Side-chain substitutions in an antibody Fv against a TfoX C-terminal domain

A helical surface that mixes carboxylates with leucines asks two things of a binder. The leucines need nonpolar cover, while the acids beside them are costly to bury unless hydrogen bonds or positive charges replace the water they lose. That was the problem posed here by a TfoX C-terminal domain-containing protein from Pseudomonadota. All the structures and binding effects below were computed, and none was measured.

Target sequence: MHMLASAGIESEAQLRELGAVAAYAAVQRAGFKPSLNLLWAIEGALSNRHWQDVAHDDRLDLLLALDHFLGHTN

Starting Fv: VH: EVQLVQSGAEVKKPGSSVKVSCKASGGSINRYSISWVRQAPGQGLEWMGVINRRFGLLNYAQKFQGRVTITADESTSTAYMELSSLRSEDTAVYYCARRNNNPLNLRYWGQGTLVTVSS VL: NFMLTQPHSVSESPGKTVTISCTRSSGSIGSNDVQWYQQRPGSAPTTVIYENNKRPSGVPDRFSGSIDSSSNSASLTISGLKTEDEADYYCQSTGISLSQGVFGGGTKLTVL

Modelled complex:
Amino acid sequence: MHMLASAGIESEAQLRELGAVAAYAAVQRAGFKPSLNLLWAIEGALSNRHWQDVAHDDRLDLLLALDHFLGHTN
Amino acid sequence: EVQLVQSGAEVKKPGSSVKVSCKASGGSINRYSISWVRQAPGQGLEWMGVINRRFGLLNYAQKFQGRVTITADESTSTAYMELSSLRSEDTAVYYCARRNNNPLNLRYWGQGTLVTVSS
Amino acid sequence: NFMLTQPHSVSESPGKTVTISCTRSSGSIGSNDVQWYQQRPGSAPTTVIYENNKRPSGVPDRFSGSIDSSSNSASLTISGLKTEDEADYYCQSTGISLSQGVFGGGTKLTVL
Repeated sequence: MHMLASAGIESEAQLRELGAVAAYAAVQRAGFKPSLNLLWAIEGALSNRHWQDVAHDDRLDLLLALDHFLGHTN
Repeated sequence: EVQLVQSGAEVKKPGSSVKVSCKASGGSINRYSISWVRQAPGQGLEWMGVINRRFGLLNYAQKFQGRVTITADESTSTAYMELSSLRSEDTAVYYCARRNNNPLNLRYWGQGTLVTVSS
Repeated sequence: NFMLTQPHSVSESPGKTVTISCTRSSGSIGSNDVQWYQQRPGSAPTTVIYENNKRPSGVPDRFSGSIDSSSNSASLTISGLKTEDEADYYCQSTGISLSQGVFGGGTKLTVL
């Protein structure tokens, strides 16, 4: 999508190498204010699941991983 | 139903290290967040840290930073907590727990591992 | 960070109702989901409430949880008390604003 490309993520291979947390954080660092739906959608694409299933099953783990990632990358 | 089975009780001397294991019976250990919690005799529950290898989560309570190492081995479905530079106040029951996210996994605690640190 | 404060002990007779409080010292109690754990002597804790007010499968409906923003607290309510409910109870708050779990100090419930 537009936000991923603007953050320098231009292929599925790059996205898969980064993972959902690092990719979402890169979009934030590029100056966007993405909703959490983007986080769910990225993980859904990587794990072949609908974003609503990700939000239901992985919400807390993804949010904790994101918080941890942002705390270590300042 | 998923079970978390921990290694047996240990007696350790001050200054040594202990490594407690936590084996998941119903799936990959890396897919889920595994938390470590301890309880000193007669005391409450104290959170130590959490690992989720799938999402790159590894975080320690500040109190244990520098002394605790939490790891996971997917090939054996086992998580590990290692605590170094043991002191007498580290005497406690150490629990692993699968701590989140949807109703199916909220009740899964390991049976506990007593670690006694004595001179 | 914040602390969760619970009464040290509560007691009540079989068949009655008890409420155990869990008060958050700073920030809103509603900012993070609250869990409640039951621990019988010699046993590992088990979850009786998650996400403020939800019960895991197998937990009787006489266990209920609630949030009160005016007192900045969560509560565990156990109705129809049975002697088997005698245990220590811990609240816990988890969520994105906490990279670490926070436990209350625990409440010893005696059923007389």

HC and LC mark the binder's heavy and light chains, and numbering runs sequentially along each chain rather than by an antibody scheme. Each design was made from the baseline, meaning the best design up to that point, and compared with it. The first baseline was the starting Fv, which the model could not place on the target with confidence.

1. HC N102K, in CDR-H3, scored about level with the baseline and was not kept. A short neutral amide became a long, positively charged side chain, which in principle could pair with an acid on the target. Neither version had a reliable pose, however, so there was no evidence that such a pair formed.

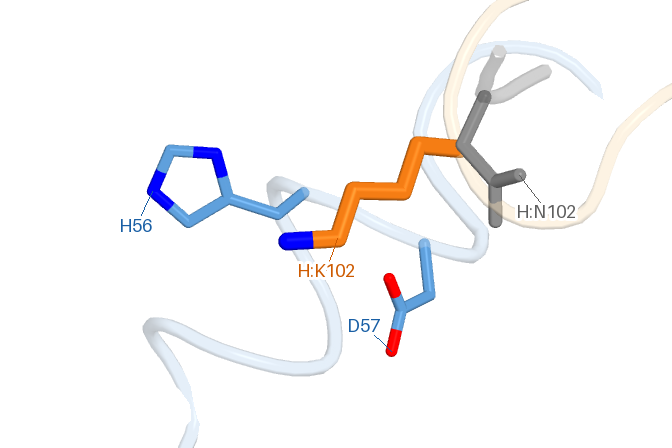
HC N102K with target H56 and D57, showing the old side chain in gray, the new one in orange and the target residues in blue. In every panel, a dashed line is a polar contact in that particular model; the text counts only contacts that most of the models share.

2. HC R99E reversed a charge near the start of CDR-H3, and predicted binding was weaker. Placement was uncertain before and after, so no particular lost contact could be blamed. Repulsion from an acidic surface was one possible reason, and the loss of arginine's long side chain was another. R99 stayed.

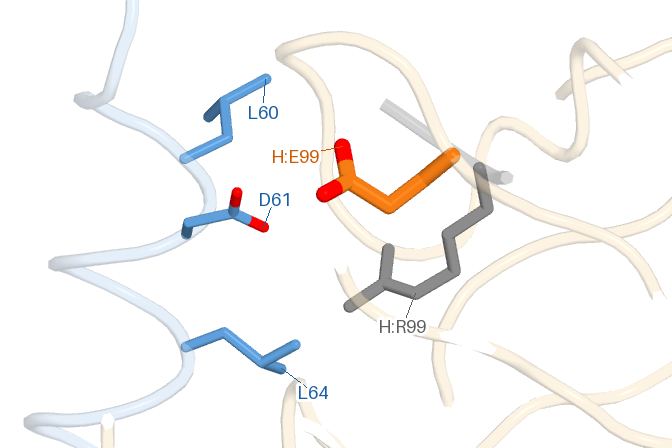
HC R99E, shown with target L60, D61 and L64.

3. LC L98W, in CDR-L3, was predicted to be tolerated, with no real gain. Tryptophan kept the position hydrophobic while replacing a branched side chain with a much larger, flat ring system. The extra surface did not settle the Fv into a trustworthy pose, and the baseline kept its leucine.

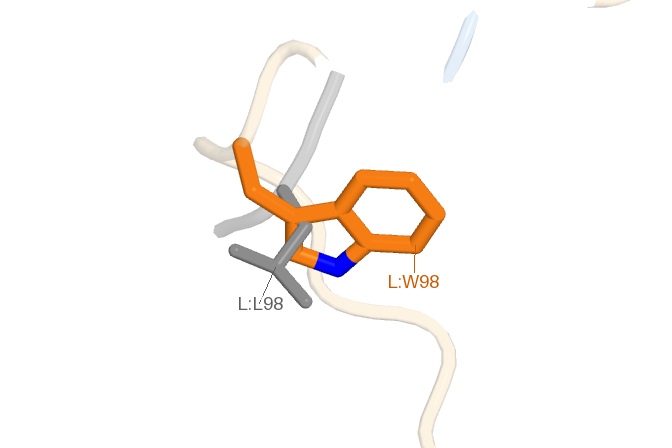
LC L98W, with no target residue near enough to draw.

4. With HC F55L in CDR-H2, the Fv was less likely to bind, by the model. Both residues are nonpolar, so hydrophobicity alone seemed insufficient here, and the size or flat face of the phenyl ring may have mattered. No dependable contacts were available to check that inference. F55 was retained.

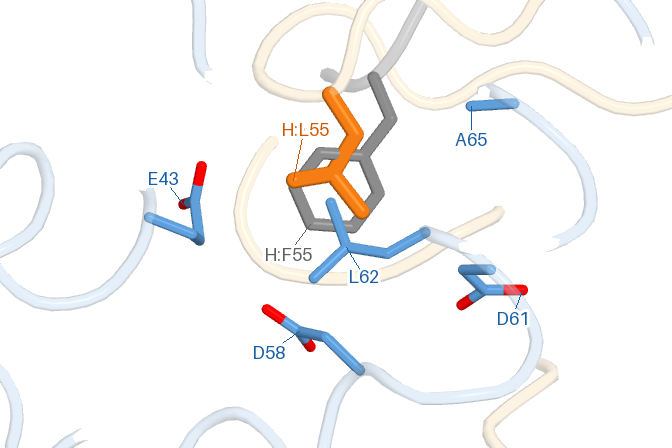
HC F55L alongside target E43, D58, D61, L62 and A65.

5. HC R99P scored below the baseline and was dropped. Proline removed the positive charge and restricted the CDR-H3 backbone, and the pose remained unresolved. Since an acidic and a neutral replacement had both done worse, the simplest reading was that arginine itself supplied something useful, perhaps its reach or its charge.

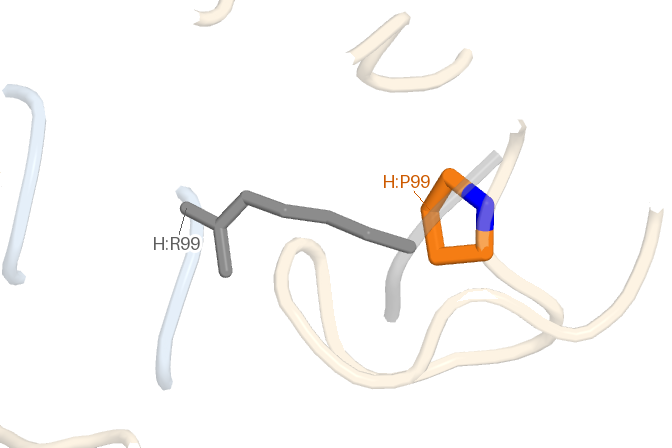
HC R99P, with the old binder laid onto the new pose and no target residue within drawing distance.

6. HC N52Y, in CDR-H2, was predicted to be damaging, so asparagine stayed. The substitution put a bulky phenol where a small polar amide had been. It could have crowded the loop or removed hydrogen bonds that shaped it, but neither structure was certain enough to show a cause.

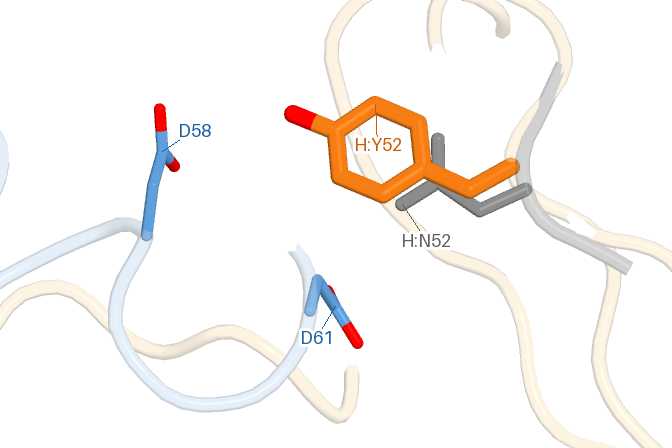
HC N52Y in close-up with target D58 and D61.

7. HC N100I left predicted binding about where it was. This CDR-H3 position went from a hydrogen-bonding amide to a branched hydrocarbon, a change that generally pays when there is a nonpolar surface to bury it against. No convincing binding mode appeared, and the substitution was set aside.

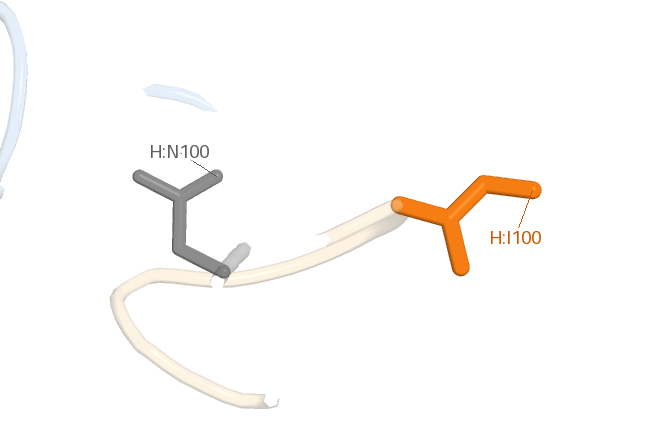
HC N100I, with the earlier binder overlaid on the new pose and no target residue close enough to include.

8. HC N100K put a positive charge at the same position and was predicted to be tolerated, without benefit. Amide, hydrocarbon and amine had now performed alike, suggesting that this side chain mattered little while the Fv lacked a defined position on the target. N100 remained.

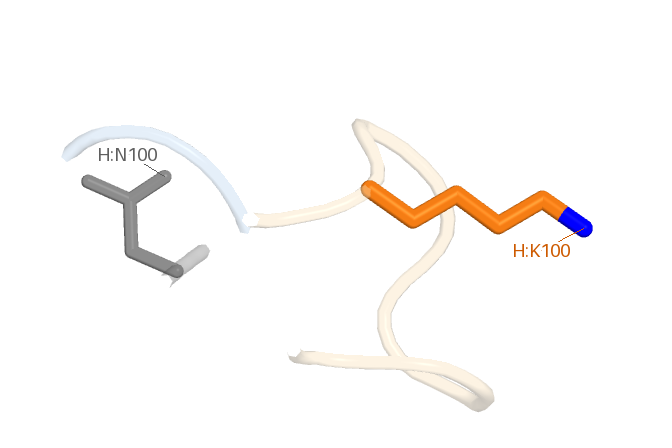
HC N100K, with the old binder superimposed on the new pose and the target too distant to draw.

9. HC G56H, in CDR-H2, scored much like the baseline and was not carried forward. Glycine allows backbone angles that other residues find difficult, so adding an imidazole ring can strain a turn. No net penalty or advantage showed up, and the docking was still too uncertain to interpret.

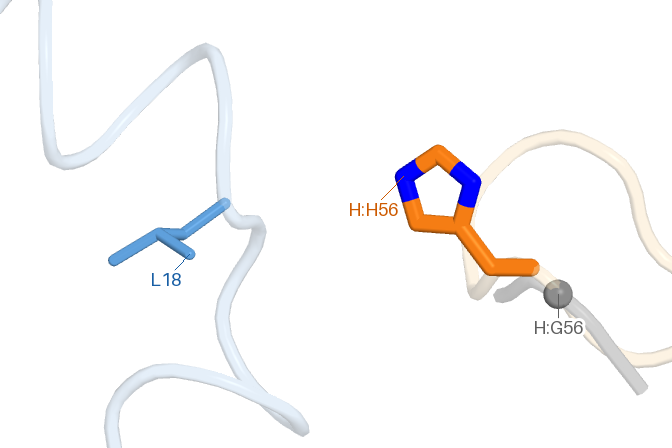
HC G56H, drawn with target L18.

10. After HC L58T, the Fv was about as likely to bind as before, by the model. Threonine made this CDR-H2 position smaller and more polar. The flat response hinted that leucine's bulk contributed little, although there was no firm pose in which to examine it. The baseline was unchanged.

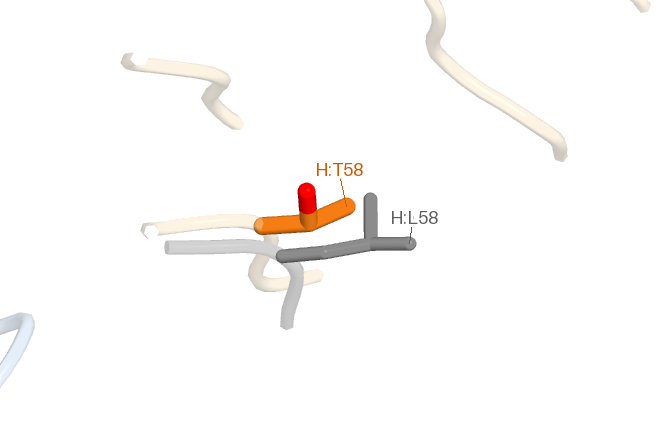
HC L58T, with no target residue close enough to appear.

11. HC N101A trimmed a CDR-H3 side chain to a methyl group, and predicted binding was essentially unchanged. Losing the amide had no evident cost. That said little about its value in a well-formed interface, because neither version was docked reliably. Asparagine was kept.

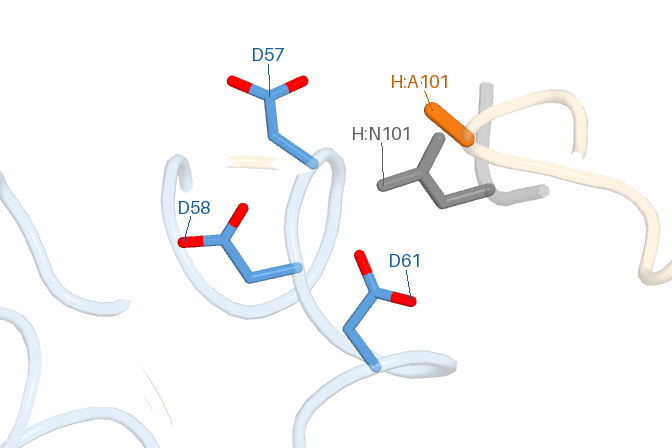
HC N101A together with target D57, D58 and D61.

12. HC L58K scored on a par with the baseline and was not adopted. Lysine preserved a stretch of hydrocarbon in CDR-H2 and added a charged tip, but the placement stayed ambiguous. As at HC positions 100 and 102, offering another positive charge to the target's acids was not enough.

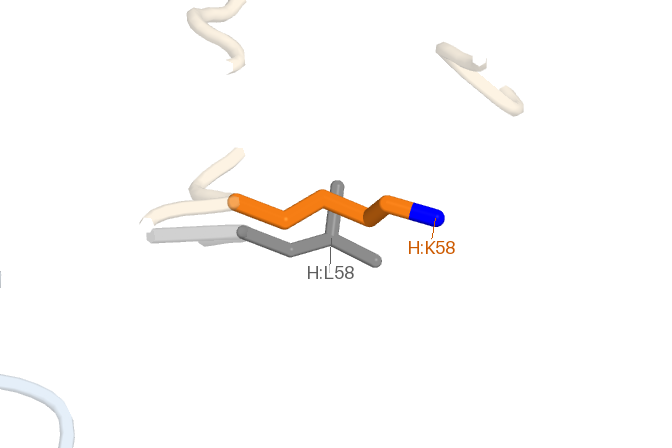
HC L58K, without any target residue in drawing range.

13. For HC F55H, predicted binding was weaker, and phenylalanine again stayed. Histidine kept an aromatic ring in CDR-H2, though a smaller and more polar one. Taken with the leucine result, this suggested a need for a side chain both large and nonpolar. The inference rested on chemistry, since the poses were unreliable.

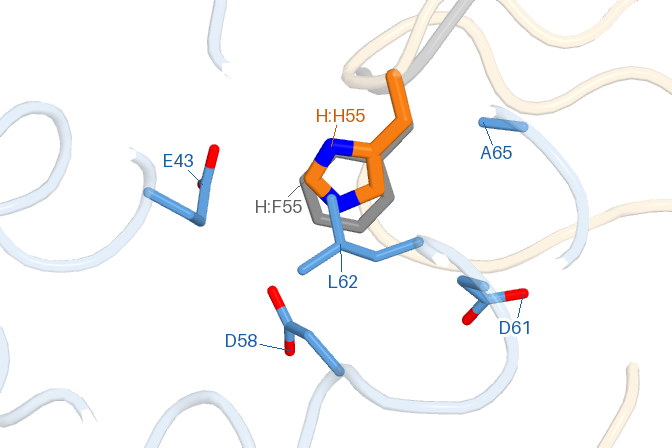
HC F55H, shown with target E43, D58, D61, L62 and A65.

14. LC I96Y, in CDR-L3, was predicted to be tolerated but no better, so isoleucine was retained. One bulky side chain replaced another, bringing an aromatic ring and a hydroxyl. The model could not settle on a binding mode with either, leaving no contacts to compare.

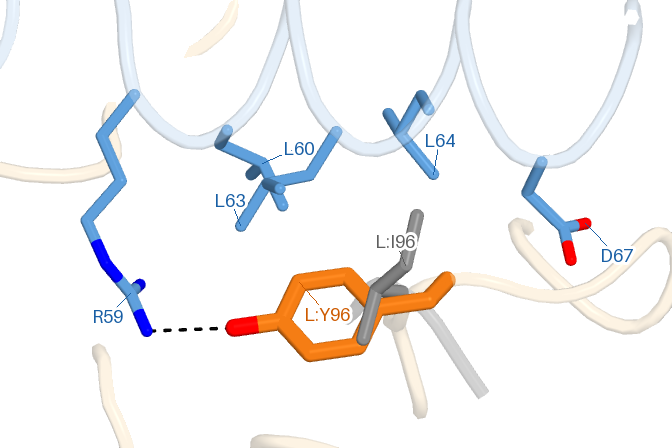
LC I96Y alongside target R59, L60, L63, L64 and D67.

15. HC P103E, in CDR-H3, scored far above the baseline and replaced it. Whereas the proline version had no dependable placement, this design had a confident pose. Yet HC E103 only grazed target L60, so its own contacts did not explain a gain of that size. One possibility was that removing proline's ring freed the loop to take a shape that suited the target. With no other residue tried here, the effect of losing proline could not be separated from that of gaining glutamate.

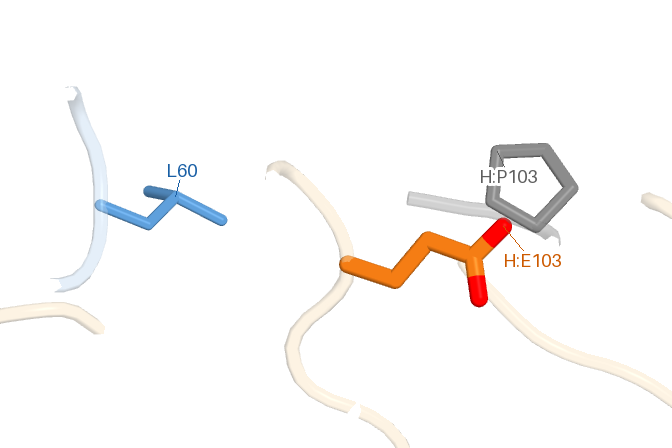
HC P103E and target L60, with the old binder laid onto the new pose.

16. LC N32S, made in CDR-L1 on the HC P103E background, was less likely to bind, by the model. Neither asparagine nor the shorter serine made a consistent contact with the target. The difference appeared in CDR-L3, where LC I96 no longer rested against target L64 and D67. LC N32 may therefore have acted indirectly, by supporting neighbouring loops, although the lost packing was not necessarily the cause of the decline. The substitution was discarded.

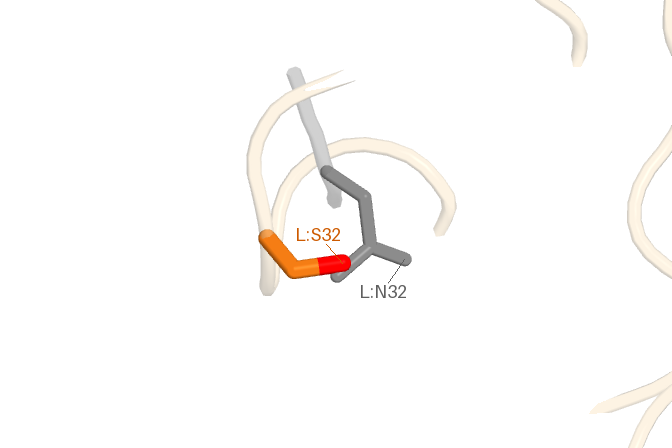
LC N32S, with no target residue near enough to be shown.

17. LC I96S was predicted to be advantageous and joined HC P103E in the baseline. Isoleucine had lain against target L60, L63, L64 and D67, whereas serine held no lasting contact. Elsewhere, HC R31 gained salt bridges to target D57 and D58, and the backbone of HC S33 gained a hydrogen bond to target D61. In exchange, HC R54 lost its salt bridge to target D58, and HC N101 lost both its packing against target D57 and its hydrogen bond to that residue's backbone. A plausible reading was that a small residue in CDR-L3 let the Fv shift and bring CDR-H1 onto the acids. That would fit the lack of gain from bulky tyrosine, although tyrosine was tested on an earlier baseline.

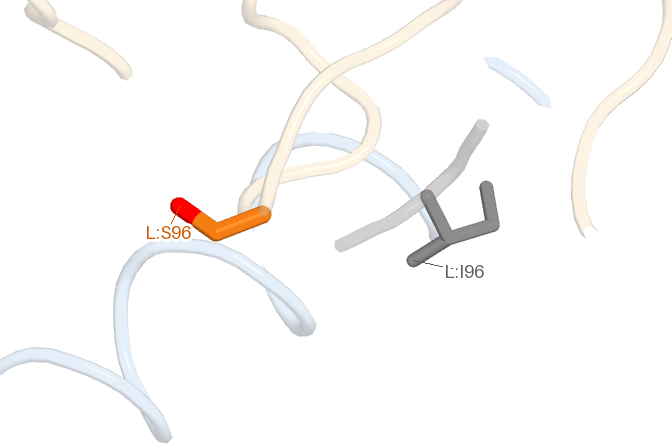
LC I96S, with the previous binder overlaid on the new pose and no target residue close enough to draw.

18. With HC Y32H in CDR-H1, predicted binding was stronger, and the substitution was kept. Tyrosine and histidine each only brushed target D61, so the informative changes lay elsewhere. The adjacent HC R31 gave up its salt bridge to target D57 and gained close packing against target R49 and D58, while HC R54 was no longer near the like charge of target R49. The smaller ring may have allowed these arginines to sit more favourably, with better packing and less repulsion outweighing the lost ion pair.

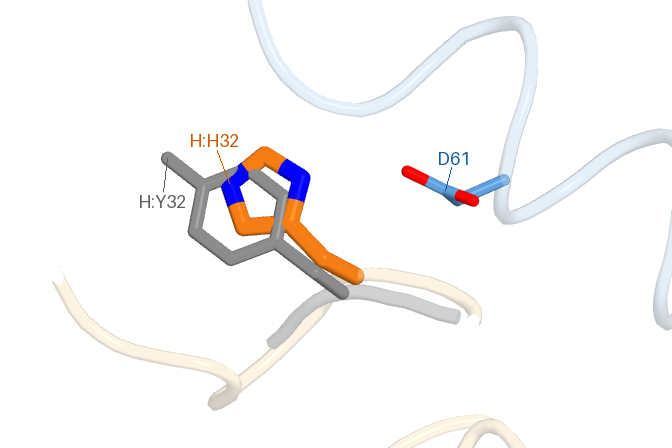
HC Y32H in close-up with target D61.

The best design overall was design 18, carrying HC Y32H/P103E and LC I96S. It scored far above the starting Fv, and its interface was predicted with confidence.

Final Fv: VH: EVQLVQSGAEVKKPGSSVKVSCKASGGSINRHSISWVRQAPGQGLEWMGVINRRFGLLNYAQKFQGRVTITADESTSTAYMELSSLRSEDTAVYYCARRNNNELNLRYWGQGTLVTVSS VL: NFMLTQPHSVSESPGKTVTISCTRSSGSIGSNDVQWYQQRPGSAPTTVIYENNKRPSGVPDRFSGSIDSSSNSASLTISGLKTEDEADYYCQSTGSSLSQGVFGGGTKLTVL

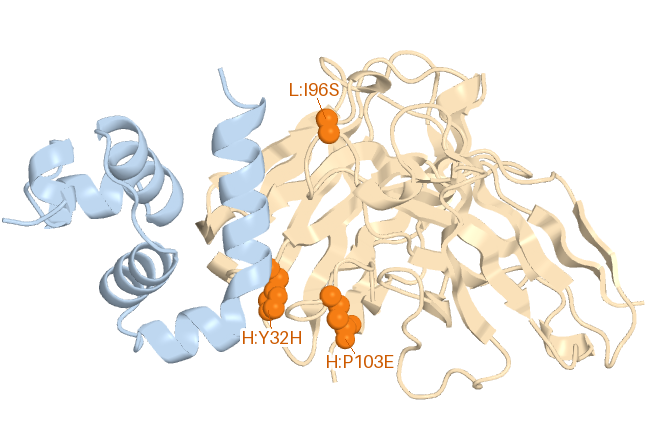
The whole final complex, with the target in pale blue, the binder in pale orange and the side chains that differ from the start as orange spheres.

What the predictions favoured was an interface carried mostly by the heavy chain, with well-placed partners for the target's acids. HC R31 formed a salt bridge with target D58 and HC R54 with target E43, while the small HC S33 hydrogen-bonded to target D61 through both its backbone and its side chain. Positive charge had to be positioned with care, since HC R31 also lay against the like-charged target R49. Extra lysines at HC 58, 100 and 102 brought no predicted benefit to the starting Fv.

For packing, the predictions favoured a large nonpolar ring at HC 55, where phenylalanine lay against target E43, D58, D61 and L62. They also favoured arginine at HC 99, which covered target L60 and L64 and so seemed useful for its long side chain more than for ion pairing. Leucines supplied further cover, with HC L57 against target A65 and H68, HC L104 against target L60, and LC L98 against target L64 and D67. The asparagines HC N59 and N101 rested on target H68 and D57, respectively. Backbone hydrogen bonds linked HC L58 to target H68 and LC L98 to target D67, and such bonds generally demand less of the side chain.

The substitutions to avoid, by the model, were smaller or more polar residues at HC 55, glutamate or proline at HC 99, tyrosine at HC 52 and serine at LC 32. Those that looked neutral were tested only before a reliable pose existed, so they might not be harmless in the final interface. Around the contact residues, the predictions favoured glutamate over proline at HC 103, a small serine at LC 96 and histidine over tyrosine at HC 32. These side chains touched the target lightly or not at all, and their likely value lay in letting other residues meet its acids and leucines.